Designing a helical minibinder against an HNH endonuclease domain

The surface covered here is a patchwork: greasy side chains, a proline-rich loop, exposed backbone, and a few charged residues around the edges. It belongs to a NUMOD4 motif-containing HNH endonuclease from Mycobacteriales, and the binder is a 63-residue chain that lays two helices across it. Every structure and every binding outcome below is inferred by computation, not observed in an experiment.

Target sequence: MTNTLHEAWRPVVGWEGLYEVSDQGRVRSVERIVQFGSQTRTVRSTILKPGETTKGALYVVLSNGRPKNRRVHQLVLEAFVGPCPPGMEGCHWDDDKKNNALTNLRWDTHSANELDKVRNGGHTNASKTHCLRGHEYTTDNTKLHSGGRSCRECHRIDGRERYQRDIENQRRLKRESKRRSRAAQVAVA
Starting binder sequence: MTLEELIEKFRKKFDPYYKEVKKMYKKYGPDSKEGKKVYKRYIKKFQAEQRAFIKFLRELRKQ

Modelled complex:
């Protein structure tokens, strides 16, 4: 029987030949040959590490001479579904903006996306007096937005947790950078 | 059916409706009664086809 479960890759729309995106939400550079003086050099394919927007969406930086930030979920939908229909936006079925598998993505209207947030239990404002952590939705603790209500105290907690994780990641990257610098100095010697 | 064949089948159903919406928007404008009517019909069709595509893809991945 056909095994269609392998990760599928398609060209990133607008960057054909330079980048590909998978149905699992990964983005890779395409192997290519570039001129280096009078010689050629092979630039190997690599998986890009996504950044995160302030709202939690993953993005990558794509370049064809000029860098451009692109949201990963949009690249997946463009490559596997097609161009965004007028008046629609990229949406996650489970509201996990880091889950960019094609099976978790759709183009849909803003209003349909808001209804899915309510169905998923995260945005049922009329039925809730307290957030998931138990903070009351008072006027002082409620931030209103187009998607409904959010708890200000939960936002503060999430921000502190992200900050703590970011500090540890930065320490790890500094340790890795030091190891590379020492290795380069030894190789020259 | 391969993933590529499934994608092309979905796109073939979708492309004519997208072209119709573009034509009506150019002729009447997106805020016109005619544009909104065509768009609403298109949206329903697109939503249904996209859900079917995703459902079939999920079933393939279970196998």
């Amino acid at each position: 029987m056909t095994n269609t479960l392998h990760e599928a890759w398609r060209p990133v729309v607008g960057w054909e030949g330079l980048y590909e995106v998978s149905d699992q939400g990964r983005v890779r550079s395409v192997e290519r040959i570039v001129q280096f003086g009078s010689q050629t050099r092979t630039v190997r394919s690599t998986i890009l590490k996504p950044g995160e927007t302030t709202k939690g969406a993953l993005y990558v930086v794509l370049s064809n001479g000029r860098p451009k930030n692109r949201r990963v979920h949009q690249l997946v939908l463009e490559a596997f579904v097609g161009p965004c229909p007028p008046g629609m936006e990229g949406c996650h079925w489970d509201d996990d903006k880091k889950n960019n598998a094609l099976t978790n993505l759709r183009w849909d209207t803003h209003s349909a996306n808001e209804l899915d947030k309510v169905r998923n239990g995260g945005h049922t404002n009329a039925s809730k007096t307290h957030c998931l952590r138990g903070h009351e939705y008072t006027t002082d603790n409620t931030k209103l937005h187009s998607g409904g209500r959010s708890c200000r105290e939960c936002h503060r907690i999430d921000g502190r947790e992200r900050y703590q994780r970011d500090i540890e990641n930065q320490r790890r990257l500094k340790r890795e950078s030091k190891r590379r610098s020492r290795a380069a100095q030894v190789a020259v010697a | 059916m391969t993933l590529e064949e499934l994608i092309e089948k979905f796109r073939k159903k979708f492309d004519p409706y997208y072209k119709e919406v573009k034509k009506m928007y150019k002729k009447y404008g997106p805020d016109s009664k005619e544009g909104k009517k065509v768009y609403k019909r298109y949206i329903k069709k697109f939503q249904a086809e996209q859900r079917a595509f995703i459902k079939f893809l999920r079933e393939l991945r279970k196998q």

On the target, Phe80, Val81 and Leu102 offer greasy contacts, Pro83, Pro85 and Pro86 line a loop, and Met88 and Trp107 lie under the binder's second helix. Arg10 and Asp23 add charge. In the starting model, the binder's first helix uses Leu3, Ile7, Phe10 and Tyr18, while its second uses Tyr39, Tyr42, Phe46, Gln50, Ile54 and Leu57, among others. Each trial alters the best design so far, which we call the parent.

Trial 1 makes three substitutions: isoleucine 7 to glutamate, arginine 11 to valine, and arginine 58 to isoleucine. In the parent, Ile7 packs against the target's Arg10 and Phe80. Arg11 hydrogen-bonds to the backbone of Glu78 and Val81 but sits near Arg10, a like charge. Arg58, on the second helix, packs on Thr103 and bonds to its backbone. Carrying these three, the binder is probably a much weaker one than the parent, which stays. The model finds no reliable placement, so new contacts cannot be read. One plausible factor is the glutamate, which puts a charge where a greasy side chain had covered Phe80, but the three changes cannot be separated.

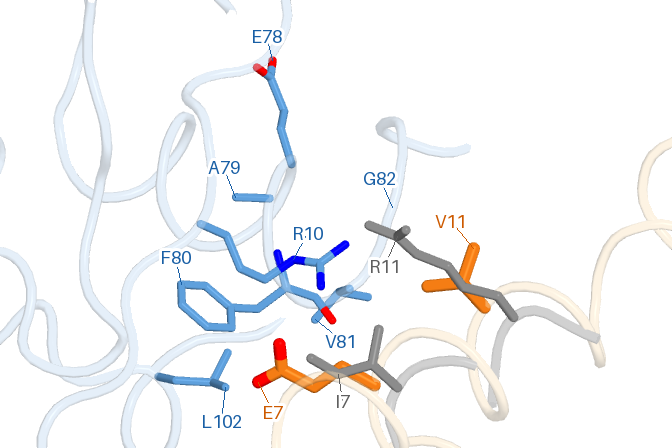
Arginine 11 to valine and isoleucine 7 to glutamate, with the variant laid onto the earlier design's pose: old side chains gray, new ones orange, and target residues including Arg10, Phe80 and Val81 blue. In every panel, a dashed line is a polar contact in that particular model; the text follows the consensus of the predictions, so the two can differ.

Trial 2 substitutes phenylalanine 10 to methionine, tyrosine 39 to leucine, and glutamine 50 to phenylalanine. Phe10 packs on the target's Val81. Tyr39 packs on Pro86 and hydrogen-bonds to its backbone, and Gln50 packs on Arg106 and Trp107 while bonding to the backbone of Trp107. Trial 2's trio versus the parent, in predicted binding: a large advantage to the parent, which is kept. Again the interface is not modelled with confidence. Neither leucine nor phenylalanine has a side chain that can hydrogen-bond, so two polar links may be lost, though no single change can be blamed.

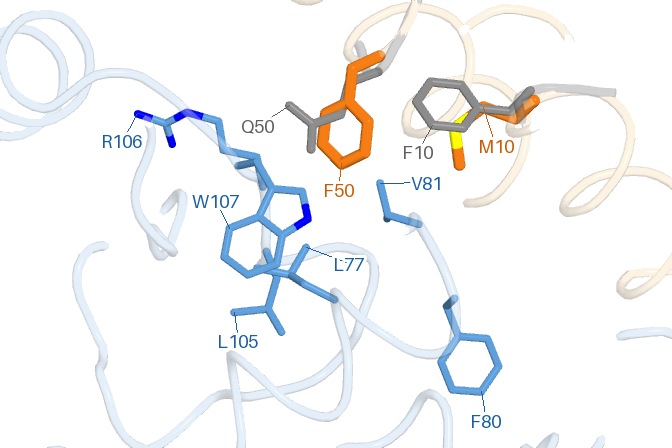
Glutamine 50 to phenylalanine and phenylalanine 10 to methionine, with the variant laid onto the earlier design's pose, near target residues Val81, Arg106 and Trp107.

Trial 3 is a single substitution, arginine 61 to tyrosine, near the end of the second helix. Arg61 forms a salt bridge with the target's Asp23, packs on Leu5 and hydrogen-bonds to the backbone of Leu5. With tyrosine here, binding to the target is presumably enhanced, and the variant becomes the parent. Tyr61 hydrogen-bonds to Asp23 and packs on Thr103. Elsewhere, Ile43 loses Thr109 and Gln47 loses its packing on Asp108. Tyrosine probably suits the spot because it joins an aromatic surface to a polar group.

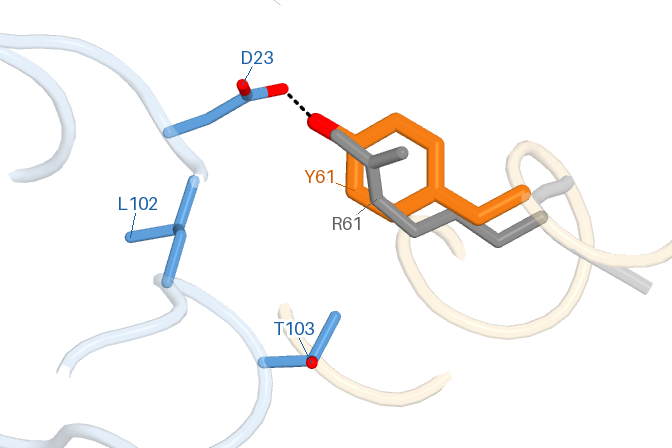
Arginine 61 to tyrosine, with the old binder laid onto the new pose, near target residues Asp23, Leu102 and Thr103.

Trial 4 combines arginine 11 to methionine, proline 16 to glycine, and lysine 22 to arginine. Arg11 still hydrogen-bonds to target backbone, at Glu78, Ala79 and Val81, and still sits close to Arg10. Pro16 and Lys22 have no steady contact with the target. For the binder carrying this set, association with the target is predicted to be favored over the parent, so all three substitutions are carried forward. Met11 packs on Arg10 and Phe80, and the pose shifts: Leu3 gains His6 and Ala8, Phe14 gains Val81, while Ile7 loses Arg10 and Phe10 loses Val81. Removing a positive charge beside Arg10 may help, but the other two changes could contribute.

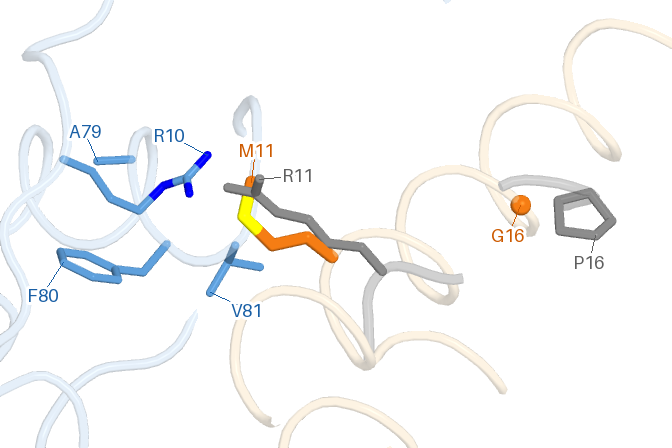
Arginine 11 to methionine and proline 16 to glycine, with the old binder laid onto the new pose, near target residues Arg10, Ala79, Phe80 and Val81.

Trial 5 changes only phenylalanine 56 to threonine. Phe56 is on the second helix and makes no steady contact with the target. Engagement of the target by this variant is predicted to wane, and the parent stays. Thr56 does not touch the target either. Leu3 loses His6 and Ala8, while Ile7 regains Arg10, and Phe10 and Met11 pack on Val81. These contacts do not explain the drop; perhaps the large greasy ring supports the binder itself.

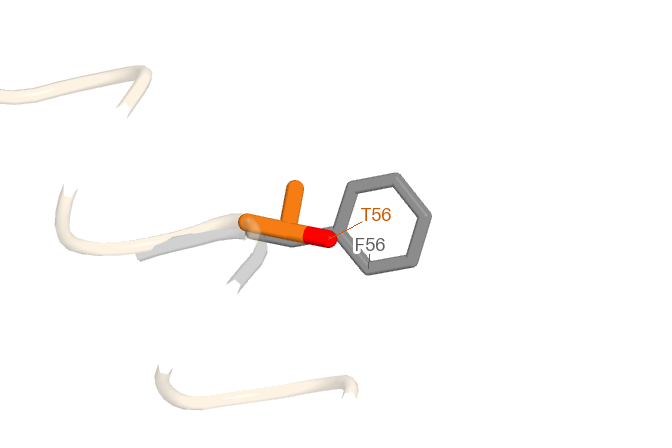
Phenylalanine 56 to threonine, with the old binder laid onto the new pose and no target residue close enough to be drawn.

Let's talk about trial 6: methionine 11 to glutamate, aspartate 31 to asparagine, and glutamine 63 to glutamate. Met11 packs on the target's Arg10 and Phe80; Asp31 and Gln63, both in loops, have no steady contact. Together the changes are predicted to hurt binding badly, and the parent is retained. No dependable pose emerges. Glutamate could attract Arg10, but its charge suits Phe80 poorly, which may matter more here.

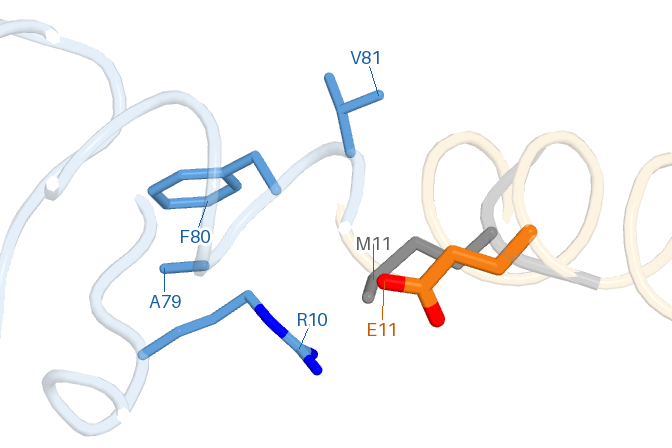
Methionine 11 to glutamate, with the variant laid onto the earlier design's pose, near target residues Arg10, Ala79, Phe80 and Val81.

Trial 7 brings phenylalanine 14 to tyrosine, tyrosine 25 to phenylalanine, and tyrosine 39 to leucine. Phe14 packs on the target's Val81, Tyr25 has no steady contact, and Tyr39 both packs on Pro86 and hydrogen-bonds to its backbone. Carrying these, the binder is probably far weaker than the parent, which remains. Tyr14 does find partners, packing on Pro83 and Pro85 and bonding to the backbone of Pro83, and Phe25 grazes Pro86. But Leu39 only packs on Pro86, Leu3 loses His6 and Ala8, and Met11 loses Arg10. The missing hydrogen bond at position 39 is a likely cost, though not an isolated one.

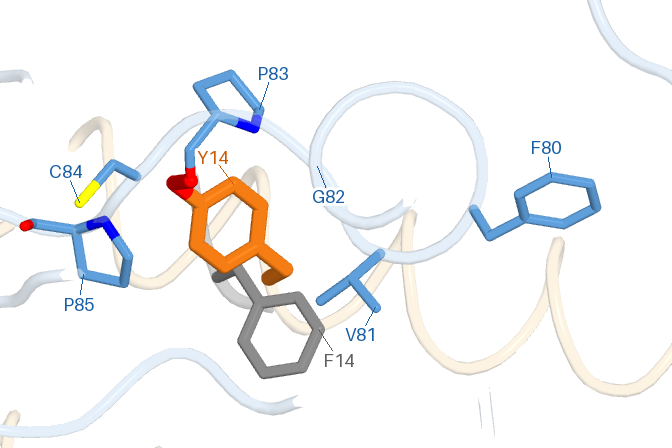
Phenylalanine 14 to tyrosine, near target residues Val81, Pro83 and Pro85.

Trial 8 substitutes phenylalanine 14 to isoleucine, lysine 26 to asparagine, and phenylalanine 46 to isoleucine. Phe14 packs on the target's Val81, Lys26 has no steady contact, and Phe46 touches Val81, Pro85, Met88 and Trp107. The set versus the parent, in predicted binding: a wide advantage to the parent, which stands. The model gives no trustworthy pose. Isoleucine is smaller than phenylalanine and has no aromatic ring, so it may fill the space around Trp107 less well.

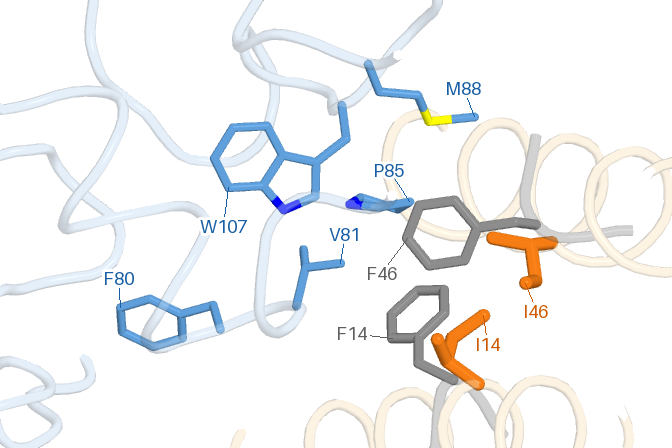
Phenylalanine 46 to isoleucine and phenylalanine 14 to isoleucine, with the variant laid onto the earlier design's pose, near target residues Val81, Pro85, Met88 and Trp107.

Trial 9 takes isoleucine 7 to leucine, tyrosine 25 to phenylalanine, and tyrosine 61 to isoleucine. Ile7 packs on the target's Phe80, and Tyr25 makes no steady contact. Tyr61 hydrogen-bonds to Asp23 and Gln24 and packs on Thr103. With these applied, binding is presumably much reduced, and the parent is unchanged. The new contacts cannot be placed with confidence. Isoleucine 61 cannot hydrogen-bond through its side chain, which may be part of the loss.

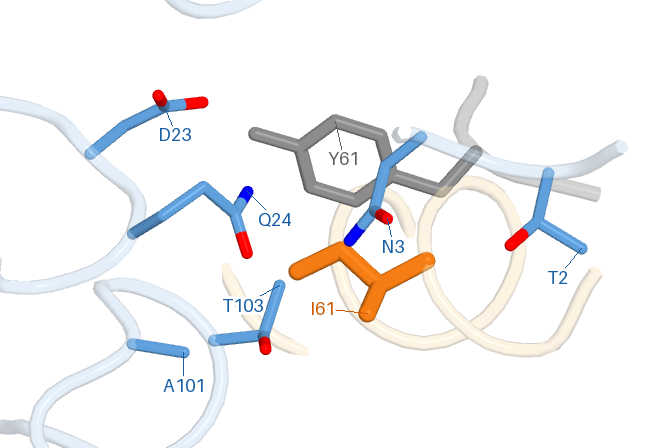
Tyrosine 61 to isoleucine, with the variant laid onto the earlier design's pose, near target residues Asp23, Gln24 and Thr103.

Trial 10 pairs tyrosine 18 to alanine and lysine 26 to glutamate with phenylalanine 46 to tyrosine. Tyr18 and Lys26 have no steady contact in this parent, while Phe46 packs on the target's Val81, Pro85, Met88 and Trp107. For the binder carrying all three, association with the target is predicted to be strongly disfavored relative to the parent, which is kept. The pose is again unreliable. Tyrosine 46 would bring a polar hydroxyl into a mostly greasy setting, a possible but unproven cause.

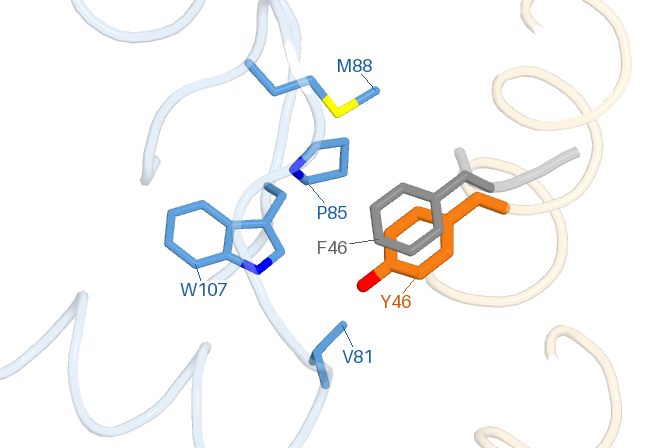
Phenylalanine 46 to tyrosine, with the variant laid onto the earlier design's pose, near target residues Val81, Pro85, Met88 and Trp107.

Trial 11 enlarges three side chains: tyrosine 18 to tryptophan, valine 21 to phenylalanine, and isoleucine 54 to tyrosine. Tyr18 and Val21 have no steady contact, and Ile54 packs on the target's Thr103. Engagement of the target is predicted to persist about unchanged, and the parent stays. Trp18 packs on Pro86, and Tyr54 packs on Leu102 and hydrogen-bonds to the backbone of Leu102 and Leu105. Phe21 still touches nothing steadily. The pose shifts, costing Leu3 its contacts with His6 and Ala8 and Met11 its contact with Arg10, so gains and losses may roughly cancel.

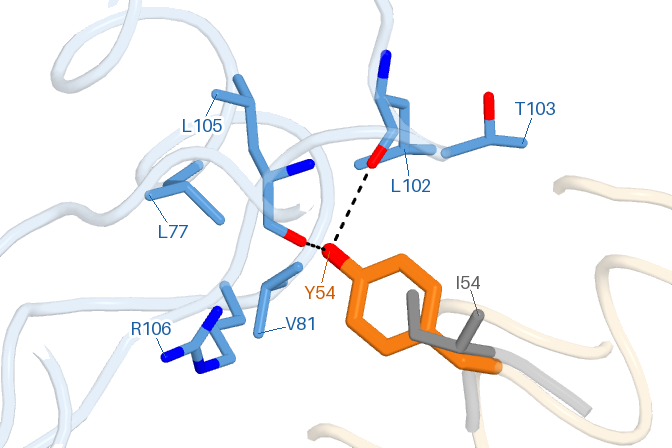
Isoleucine 54 to tyrosine, with the old binder laid onto the new pose, near target residues Leu102, Thr103 and Leu105.

Let's talk about trial 12: valine 21 to leucine, arginine 22 to glutamate, and isoleucine 43 to valine. Val21 and Arg22 have no steady contact, and Ile43 packs on the target's Met88. The combination is predicted to help binding, and it becomes the parent. Leu21 packs on Pro86, Val43 touches both Met88 and Thr109, and Glu22 remains without a steady contact. As the pose shifts, Leu3 adds Glu7, and Tyr18 packs on Gly82 and hydrogen-bonds to the backbone of Pro83. Leucine's greater length may let position 21 reach the proline loop, but the credit is shared.

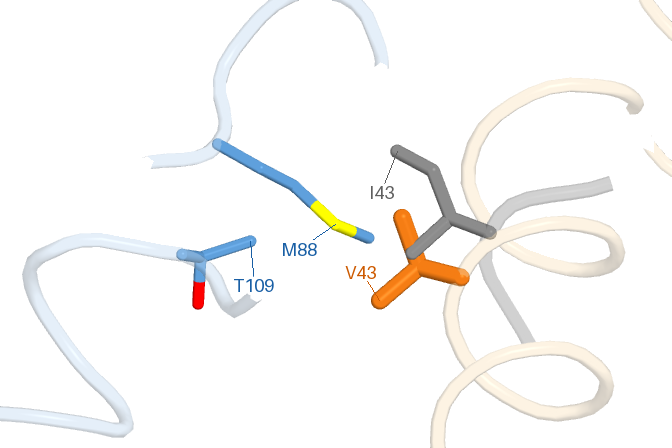
Isoleucine 43 to valine, near target residues Met88 and Thr109.

Trial 13 is the single substitution glutamine 50 to aspartate. Gln50 packs on the target's Arg106 and Trp107 and hydrogen-bonds to the backbone of Trp107. Carrying aspartate, the binder is probably far weaker than the parent, which stays. No confident contacts can be described. Aspartate is shorter and negatively charged, so it may not replace glutamine's mix of reach and neutral polarity, even with Arg106 nearby.

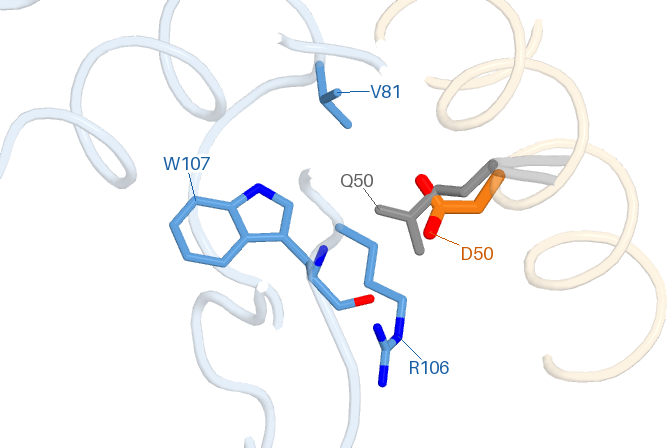
Glutamine 50 to aspartate, with the variant laid onto the earlier design's pose, near target residues Val81, Arg106 and Trp107.

Trial 14 substitutes tyrosine 18 to isoleucine, phenylalanine 56 to asparagine, and arginine 58 to lysine. Tyr18 now packs on the target's Gly82, Pro83 and Pro85 and hydrogen-bonds to the backbone of Gly82 and Pro83. Phe56 has no steady contact, and Arg58 packs on Thr103. The trio versus the parent, in predicted binding: advantage to the parent, which is retained. Ile18 loses all steady contact, Asn56 has none, and Lys58 keeps Thr103. Glu4 gains a salt bridge with Arg10, but Leu3 loses Glu7 and Met11 loses Arg10. Losing tyrosine's polar and aromatic contacts is a likely factor, alongside the change at 56.

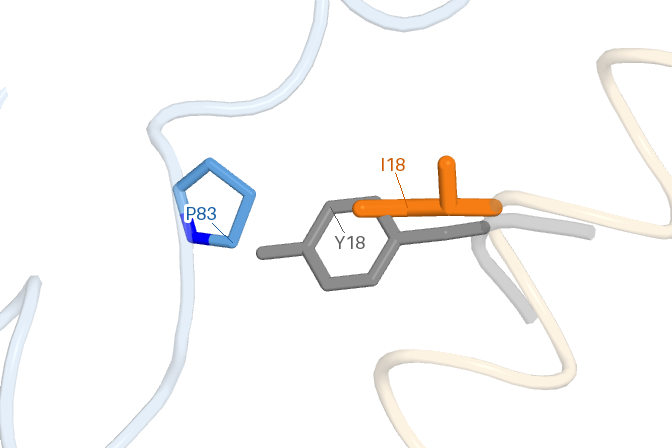
Tyrosine 18 to isoleucine, with the old binder laid onto the new pose, near target residue Pro83.

Trial 15 changes leucine 3 to valine, glutamate 8 to asparagine, and phenylalanine 14 to leucine, all on the first helix. Leu3 packs on the target's His6, Glu7 and Ala8, Glu8 only grazes Arg10, and Phe14 packs on Val81. With these applied, binding is presumably reduced, and the parent is kept. Asn8 gains a hydrogen bond to Arg10, but Val3 merely brushes Asp23 and Leu14 has only a marginal touch on Val81. Tyr18 also loses Gly82 and its bond to the backbone of Pro83. Smaller side chains at 3 and 14 probably cover less of the target.

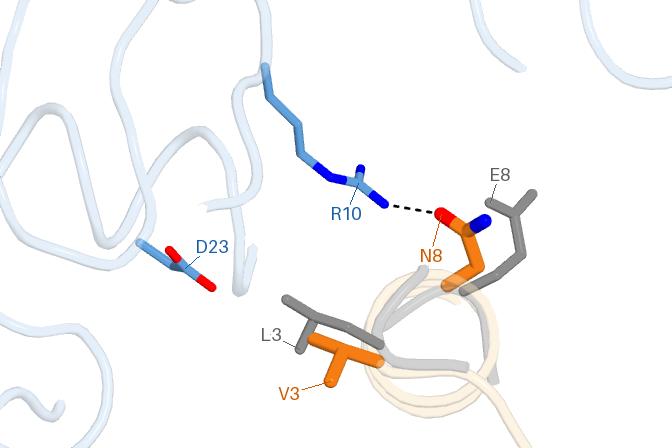
Leucine 3 to valine and glutamate 8 to asparagine, with the old binder laid onto the new pose, near target residues Arg10 and Asp23.

The best design overall is therefore the one from trial 12, predicted to bind far better than the start. It differs by arginine 11 to methionine, proline 16 to glycine, valine 21 to leucine, lysine 22 to glutamate, isoleucine 43 to valine, and arginine 61 to tyrosine.

Final binder sequence: MTLEELIEKFMKKFDGYYKELEKMYKKYGPDSKEGKKVYKRYVKKFQAEQRAFIKFLRELYKQ

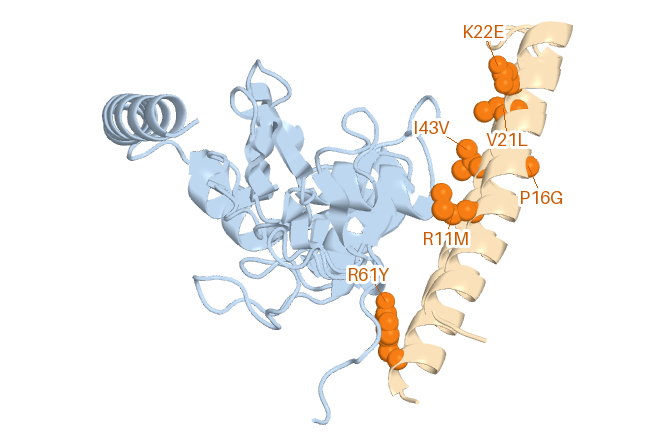
The whole final complex, with the target pale blue, the binder pale orange, and the side chains that differ from the start shown as orange spheres.

What does this target want from a binder? The predictions favor a greasy first helix: leucine at 3 against His6, Glu7 and Ala8, isoleucine at 7 on Phe80, methionine at 11 by Arg10 and Phe80, and phenylalanine at 14 on Val81. At the proline loop they favor tyrosines at 18 and 39, which can both pack and hydrogen-bond to backbone, with leucine at 21 beside them; tryptophan at 18 appeared in a set that broke even. On the second helix, phenylalanine at 46 suits the greasy ground around Met88 and Trp107, and valine at 43 fits nearby. Position 54 seems more tolerant, since tyrosine there also came in a break-even set.

The firmest lessons come from single substitutions. Tyrosine beats arginine at 61, glutamine far outdoes aspartate at 50, and phenylalanine beats threonine at 56 even without touching the target. The rest is less certain, because those changes came in groups. With that caution, avoid charge at 7 and 11, smaller side chains at 3, 14 and 46, and the loss of hydrogen-bonding side chains at 39 and 61.